Our target is an ImmA/IrrE family metallo-endopeptidase from Planococcaceae.

Here is the target sequence: MSYTYNATEDYLNNFFQSIDIYSPQHLDLEEIAYRTGLSVLYMPTEAMNIKNTIILDERSTDAEQWQDFGHELCHALWHFGNQITMPMPYQVYQENKSNNFAQYACIPSFMLKQITLPDNENEAVWLIMETFGVTRPFAEKRLRQYIQNMIYG

And here is the starting design, a minibinder: MFYIFRDRDLSEDSQEKLERVVKRFFERLLERGNIRNPSPEEIEEAIEDLEEEFGGDLEEAEDVFLNFVRGLYQ

A model of the two together, with the target as the first chain:
Amino acid sequence: MSYTYNATEDYLNNFFQSIDIYSPQHLDLEEIAYRTGLSVLYMPTEAMNIKNTIILDERSTDAEQWQDFGHELCHALWHFGNQITMPMPYQVYQENKSNNFAQYACIPSFMLKQITLPDNENEAVWLIMETFGVTRPFAEKRLRQYIQNMIYG
Amino acid sequence: MFYIFRDRDLSEDSQEKLERVVKRFFERLLERGNIRNPSPEEIEEAIEDLEEEFGGDLEEAEDVFLNFVRGLYQ
Repeated sequence: MSYTYNATEDYLNNFFQSIDIYSPQHLDLEEIAYRTGLSVLYMPTEAMNIKNTIILDERSTDAEQWQDFGHELCHALWHFGNQITMPMPYQVYQENKSNNFAQYACIPSFMLKQITLPDNENEAVWLIMETFGVTRPFAEKRLRQYIQNMIYG
Repeated sequence: MFYIFRDRDLSEDSQEKLERVVKRFFERLLERGNIRNPSPEEIEEAIEDLEEEFGGDLEEAEDVFLNFVRGLYQ
């Protein structure tokens, strides 16, 4: 079986390469923001995006802040990305403006492909959680997306 | 730590001062429901905070802050 990248995965592959991020230990929201010209503020309010600024909820855990950053990154790149990095295609934005983008941004497919996942689902989920710094429900959802792509392409 | 001014040619001390002013500016916006549309009052209060932080070096810091706000809300 071969793994075929969808439009969101293709965009993110090119995006991360354009800012020299190739492996999970490079996934640092503040460094990503720095390399893309985005600003990050931590405030006691729900996460949001205003142009090139992402506000993260300082009351949340590190994993939750990372996931929220992935979600707000979609909006920031759509509204501001052609002035910072590469433009996001409308199709990618429409498909992802709610939830799916964060899954791919926080757990990039090209990085996930380099990991030998255990056959046991719980062990695979734990490996994803530790590797990418995400919560269990988030990792579970990503694993199911990843397996579905491998089976159905 | 806010990564708002890392690309500017500013000392670490100046960056920290500006970031404190920006944080307080957004705190006021949140408290008053103005996060999407600051009033002149919040801008003026932020400038007062800059004066306290920078004293005699205000002019450059004020320009940096005002350009940040303009870029965000214009």

Every structure and every change in binding we discuss is a computer prediction, not a laboratory measurement.

We begin with Q74Y, at the binder's C-terminus, where the backbone of Q74 hydrogen-bonds to target K51. The Q74Y variant is predicted to bind about as well as the starting design, which remains our baseline. The tyrosine only grazes K51, and binder I35 loses its packing against target I50. Neither loss seems costly here.

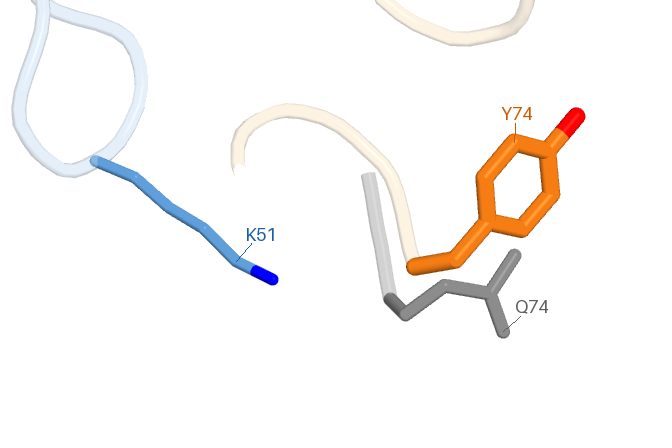
Q74Y beside target K51, with the old side chain in gray, the new one in orange and target residues in blue. These views use one predicted model apiece and draw its polar contacts as dashes; the text goes by what most predictions agree on, which may be fewer bonds.

Next come R36S and Y73V. Binder R36, in a loop, hydrogen-bonds to the backbone of target N49, while Y73, in helix 3, brushes target I50 and K51. The pair appears to have no real effect on predicted binding. Neither new residue keeps a steady contact, and the binder sits differently, so another arrangement may be making up the loss.

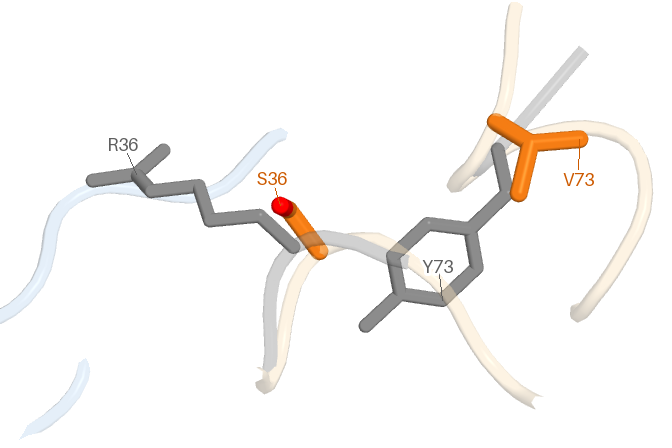
R36S and Y73V, with the old binder laid onto the new pose and no target residue close enough to draw.

Now take F2Y with R36Y. Binder F2, in the N-terminal loop, packs against target strand residues L41 and Y42, and R36 has its bond to N49. With both tyrosines in place, computed binding stays level. Y2 keeps the old contacts and adds target V40, while Y36 rests against target I50. Packing may be standing in for the lost hydrogen bond.

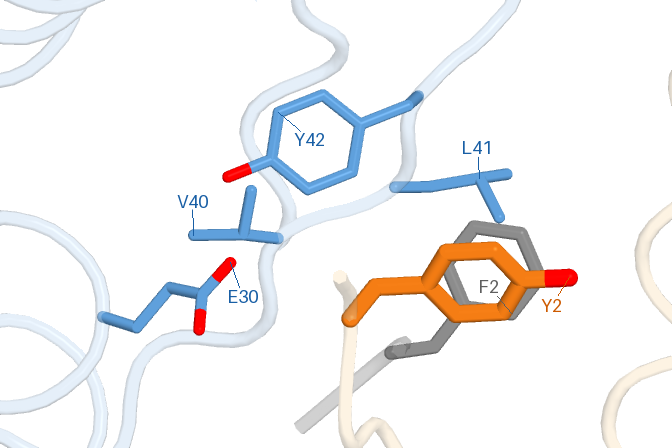
F2Y with target E30, V40, L41 and Y42.

In helix 1, we try K23Q and E27A. Both original residues lie against target M43, and K23 also forms a salt bridge with target E58. The modelled complex binds about as tightly as the baseline. Q23 stays on M43 and hydrogen-bonds to the backbone of target Y42, while A27 hardly reaches M43. The salt bridge looks replaceable.

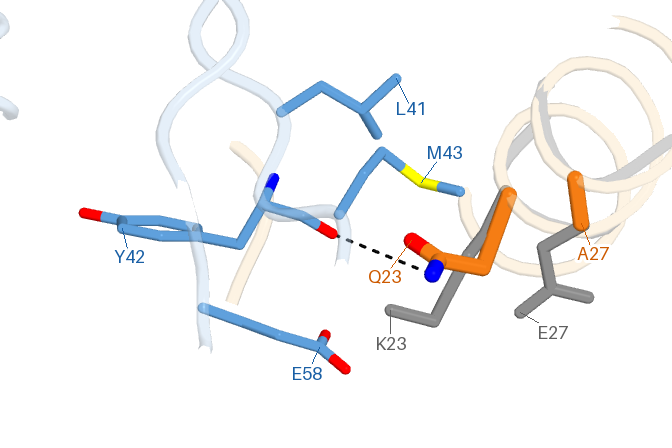
K23Q and E27A with target L41, Y42, M43 and E58.

The next design changes two loop residues, with R6F and I35T. R6 packs against Y34 on a target helix, and I35 against target I50. Predicted affinity decreases relative to the baseline. The binder cannot be placed reliably, so we have no new contacts to read. Removing a charge near the target's E30 and E31 could hurt, as could putting a smaller, polar residue against I50.

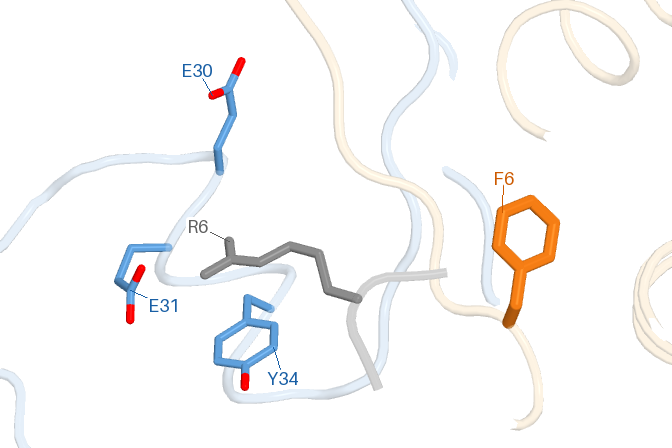
R6F laid onto the earlier design's pose, with target E30, E31 and Y34.

What about R36Y alone, replacing the arginine that bonds to target N49? This variant is predicted to be no different from the baseline in binding. The tyrosine makes only glancing contact with target M48 and I50, so the starting design apparently manages without that hydrogen bond.

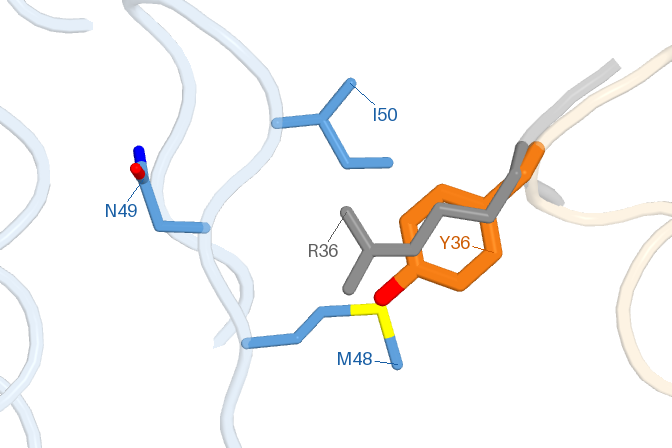
R36Y with target M48, N49 and I50.

Back in the N-terminal loop, we pair M1F with R6H. M1 skims target E30 and Y42, and R6 leans on target Y34. These mutations appear to impair predicted binding, and the complex has no dependable arrangement. Both designs that replace R6 have now lost ground, which hints that its long, charged side chain matters, though each carries a second mutation.

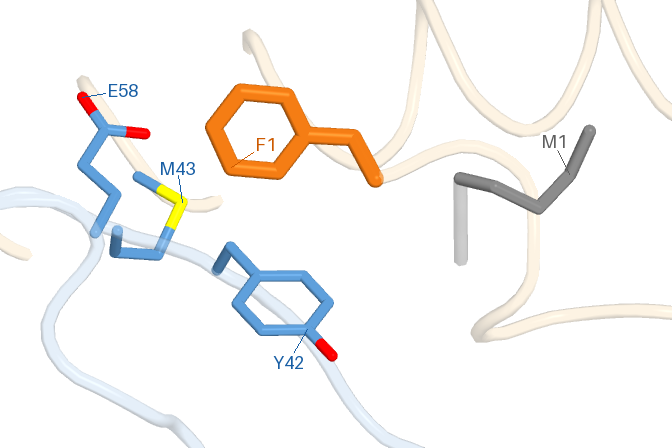
M1F laid onto the earlier design's pose, with target Y42, M43 and E58.

We turn to helix 3, with G71E and L72N. G71 lies just within reach of target K51, and L72 packs against target I50. With these in place, predicted binding rises, and this design becomes the baseline.

E71 only brushes target K51 and N52, but N72 hydrogen-bonds to the backbone of target N52 and T53, and makes a further bond to T53. An asparagine amide can both donate and accept hydrogen bonds, which suits this junction of loop and strand. That is a plausible source of the gain, although the mutations arrive together. Elsewhere, binder Y73 now packs against I50, and K23 against target L41. K23 gives up its salt bridge, and binder Y3 leaves target E30.

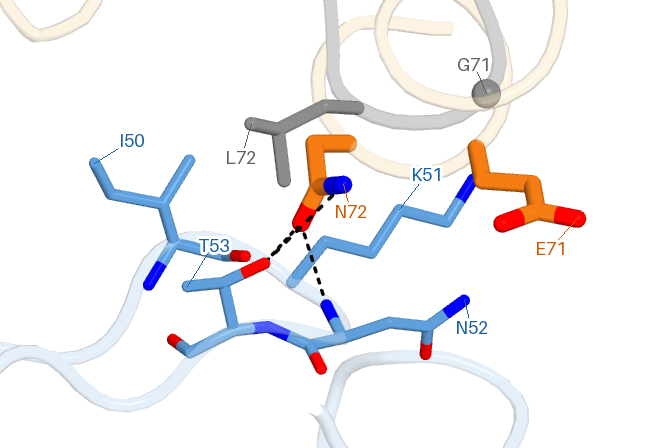
L72N and G71E with target I50, K51, N52 and T53.

On this baseline we try L30I, in helix 1, where the leucine packs against target M43 and T45. The complex is predicted to bind less tightly than the baseline. The binder shifts, and I30 meets target L41 and T53 instead. Isoleucine branches closer to the backbone than leucine does, and that shape may fit poorly among its present neighbors.

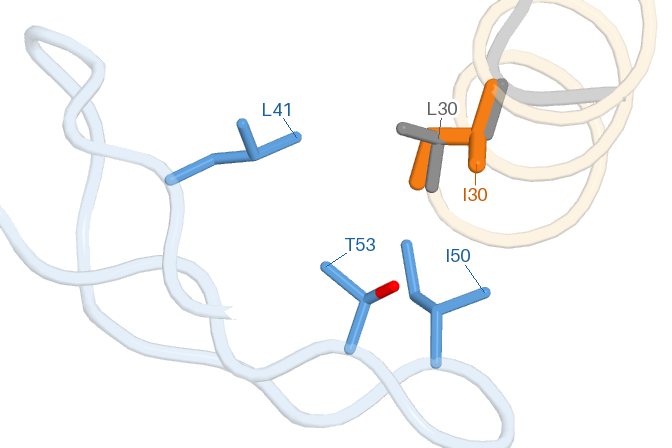
L30I, with the old binder laid onto the new pose, beside target L41, I50 and T53.

Now we combine K23I and R36Y. K23 lies against target L41, and R36 still bonds to the backbone of target N49. Computed affinity drops far below the baseline, with no trustworthy placement of the binder. Both mutations remove a long, positively charged hydrogen-bond donor. R36Y was tolerated earlier, but on a different baseline, so we cannot blame K23I alone.

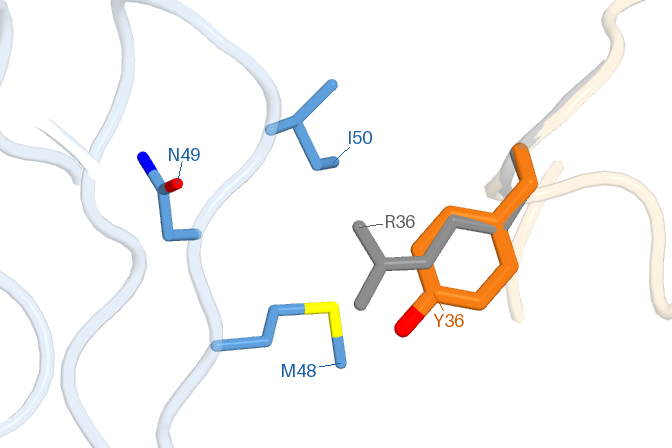
R36Y laid onto the earlier design's pose, with target M48, N49 and I50.

Staying with helix 1, consider K23W and F26L. K23 touches target L41, while F26 sits in a hydrophobic patch formed by target L41, M43 and I50. This variant is predicted to be a much weaker binder than the baseline, and its position on the target is uncertain. Leucine may underfill the space that the ring covers, and tryptophan may crowd the strand.

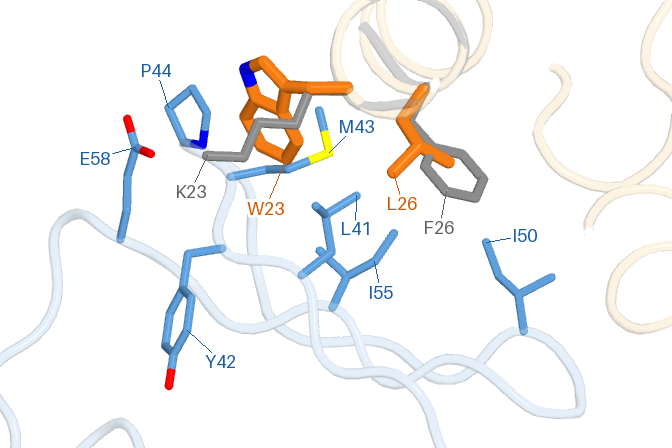
F26L and K23W laid onto the earlier design's pose, with target L41, Y42, M43, P44, I50, I55 and E58.

Next are two loop mutations, I4M and R36Q. I4 packs against S39 on a target strand, and R36 reaches the backbone of target N49. The pair appears to impair binding in the prediction. Neither M4 nor Q36 holds a steady contact, so the cost could come from either lost attachment, or from both.

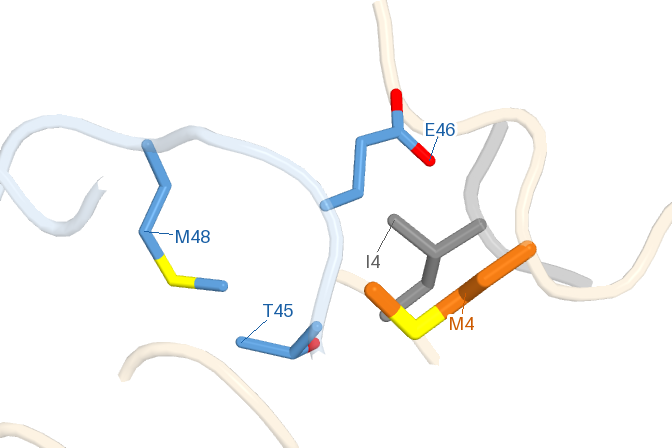
I4M, with the old binder laid onto the new pose, beside target T45, E46 and M48.

Then we have L30E with I35L. L30 rests on target M43 and T45, and I35 on target I50. With these two in place, predicted binding falls sharply, and no reliable complex emerges. Pressing a charged glutamate into a largely nonpolar patch is the likelier problem, though the change of shape at position 35 could contribute.

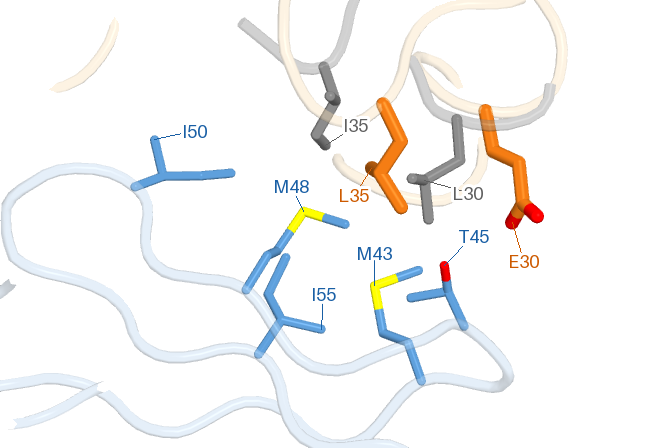
I35L and L30E laid onto the earlier design's pose, with target M43, T45, M48, I50 and I55.

Our next pair is D7I and N72Y. D7, in the N-terminal loop, lies against target Y34, and N72 makes its hydrogen bonds to target N52 and T53. The modelled complex binds far less tightly than the baseline, and we cannot trust its geometry. A bulky tyrosine is unlikely to reproduce the amide's close-range bonds, but the loss of the aspartate may matter too.

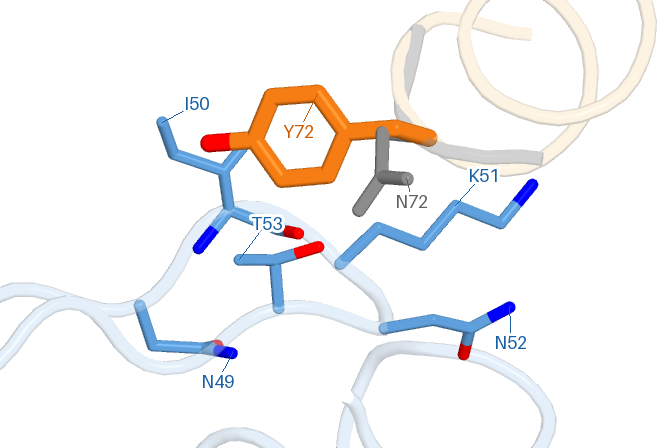
N72Y laid onto the earlier design's pose, with target N49, I50, K51, N52 and T53.

We return to the C-terminus with Q74N, shortening the residue whose backbone bonds to target K51. Predicted affinity decreases relative to the baseline. N74 has no steady contact, and the binder adopts a different pose. The contacts do not explain why a slightly shorter side chain should upset a backbone bond, particularly when tyrosine was tolerated in the starting design.

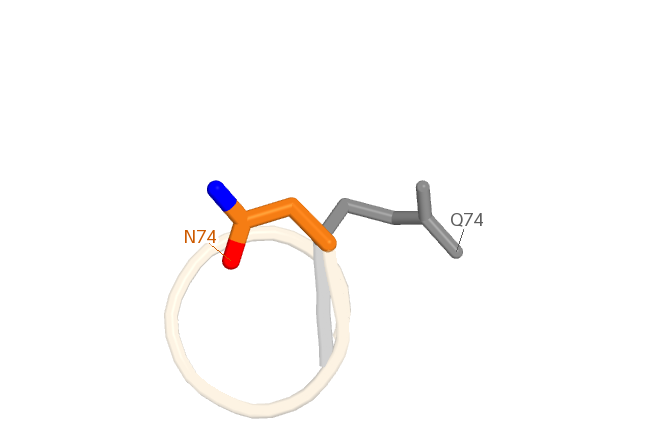
Q74N, with the old binder laid onto the new pose and no target residue close enough to draw.

Here is R36V by itself, again replacing the residue that bonds to target N49. This variant is expected to be a weaker binder than the baseline. Valine makes no lasting contact, though binder K23 gains a hydrogen bond to the backbone of target Y42. Arginine's reach seems useful on this baseline, or perhaps a short, branched residue suits the loop less well than the tyrosine and serine tolerated earlier.

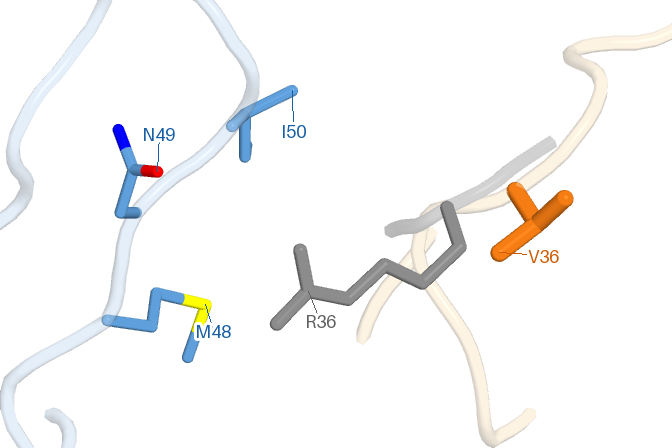
R36V with target M48, N49 and I50.

Now we take E27A alone, where the glutamate in helix 1 lies against target M43. E27A appears to improve predicted binding, and we carry it into the baseline. The alanine scarcely touches M43, while the backbone of binder E71 gains a hydrogen bond to target N52. Alanine favors helices, and removing a charge beside methionine may let the binder settle better. We saw no gain when it came with K23Q in the starting design, so context seems to matter.

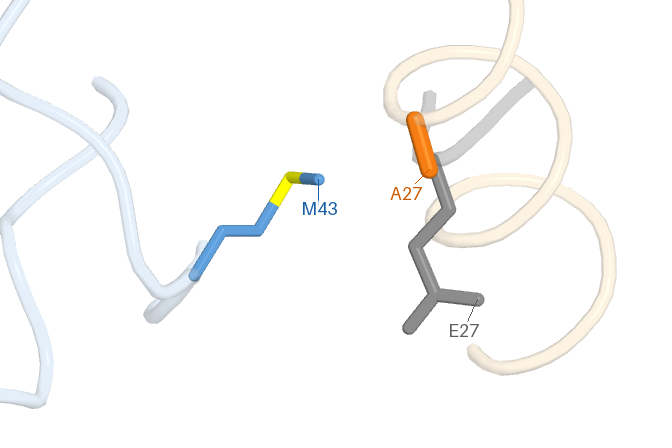
E27A with target M43.

We next combine M1S and L30I. M1 just grazes target E30, and binder L30 now packs against target T45 and M48. With both in place, computed binding rises, and this becomes the baseline.

S1 has no steady contact, and I30 keeps both of the leucine's partners. Around them, binder R6 gains a salt bridge with target E31, D7 packs against target Y34, and I35 against target M48. Remember that L30I alone lowered predicted binding before. Alanine at 27, about one helical turn away, may now accommodate it, or M1S may supply the benefit. We cannot separate those explanations.

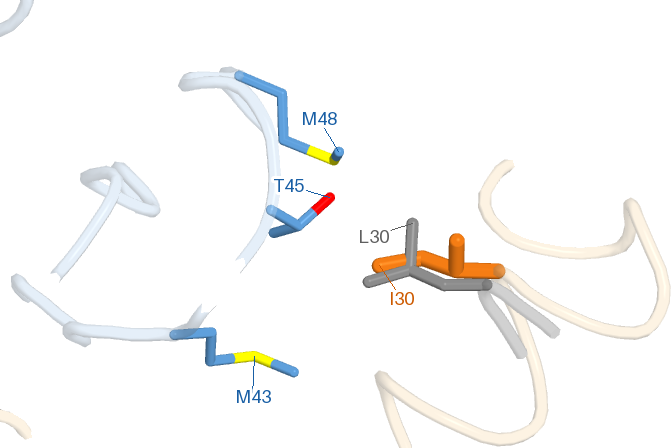
L30I with target M43, T45 and M48.

That design is the best overall. It carries M1S, E27A, L30I, G71E and L72N, and is predicted to bind far better than the starting design, with a confidently modelled interface.

Its sequence is: SFYIFRDRDLSEDSQEKLERVVKRFFARLIERGNIRNPSPEEIEEAIEDLEEEFGGDLEEAEDVFLNFVRENYQ

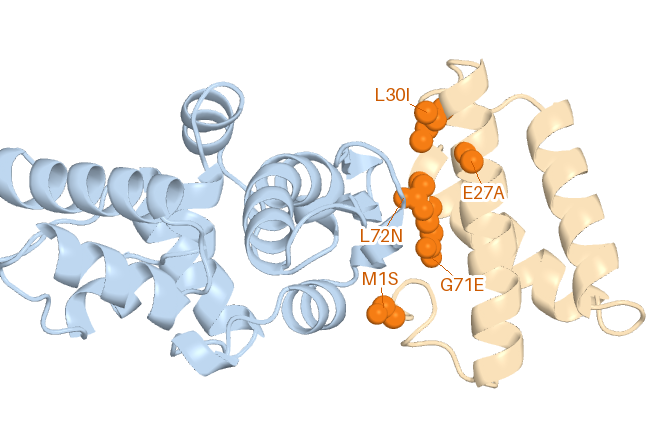
The whole final complex, with the target in pale blue, the binder in pale orange and side chains that differ from the start as orange spheres.

So what does this target want? The predictions favor nonpolar cover over its strands and the adjoining loop: an aromatic F26 on target L41, M43, I50 and I55, a branched hydrophobic residue at binder position 30 on target T45 and M48, and I35 and Y73 against target I50. At position 27 they favor a small, uncharged residue.

Around that patch, they favor polar side chains that reach the target's backbone: N72 to target N52 and T53, R36 to target N49, and K23 to target Y42. In the binder's N-terminal loop, I4 covers target S39 through L41, R6 pairs with target E31, and both R6 and D7 lean on target Y34.

They argue against valine at 36 and asparagine at 74. Less firmly, because these mutations came in pairs, they argue against a charge at 30, a smaller residue at 26, hydrophobic replacements at 23, a bulky ring at 72, and replacing I4, R6, D7 or I35. And they favor judging each mutation in its current surroundings, since the same change can fare differently once the baseline moves.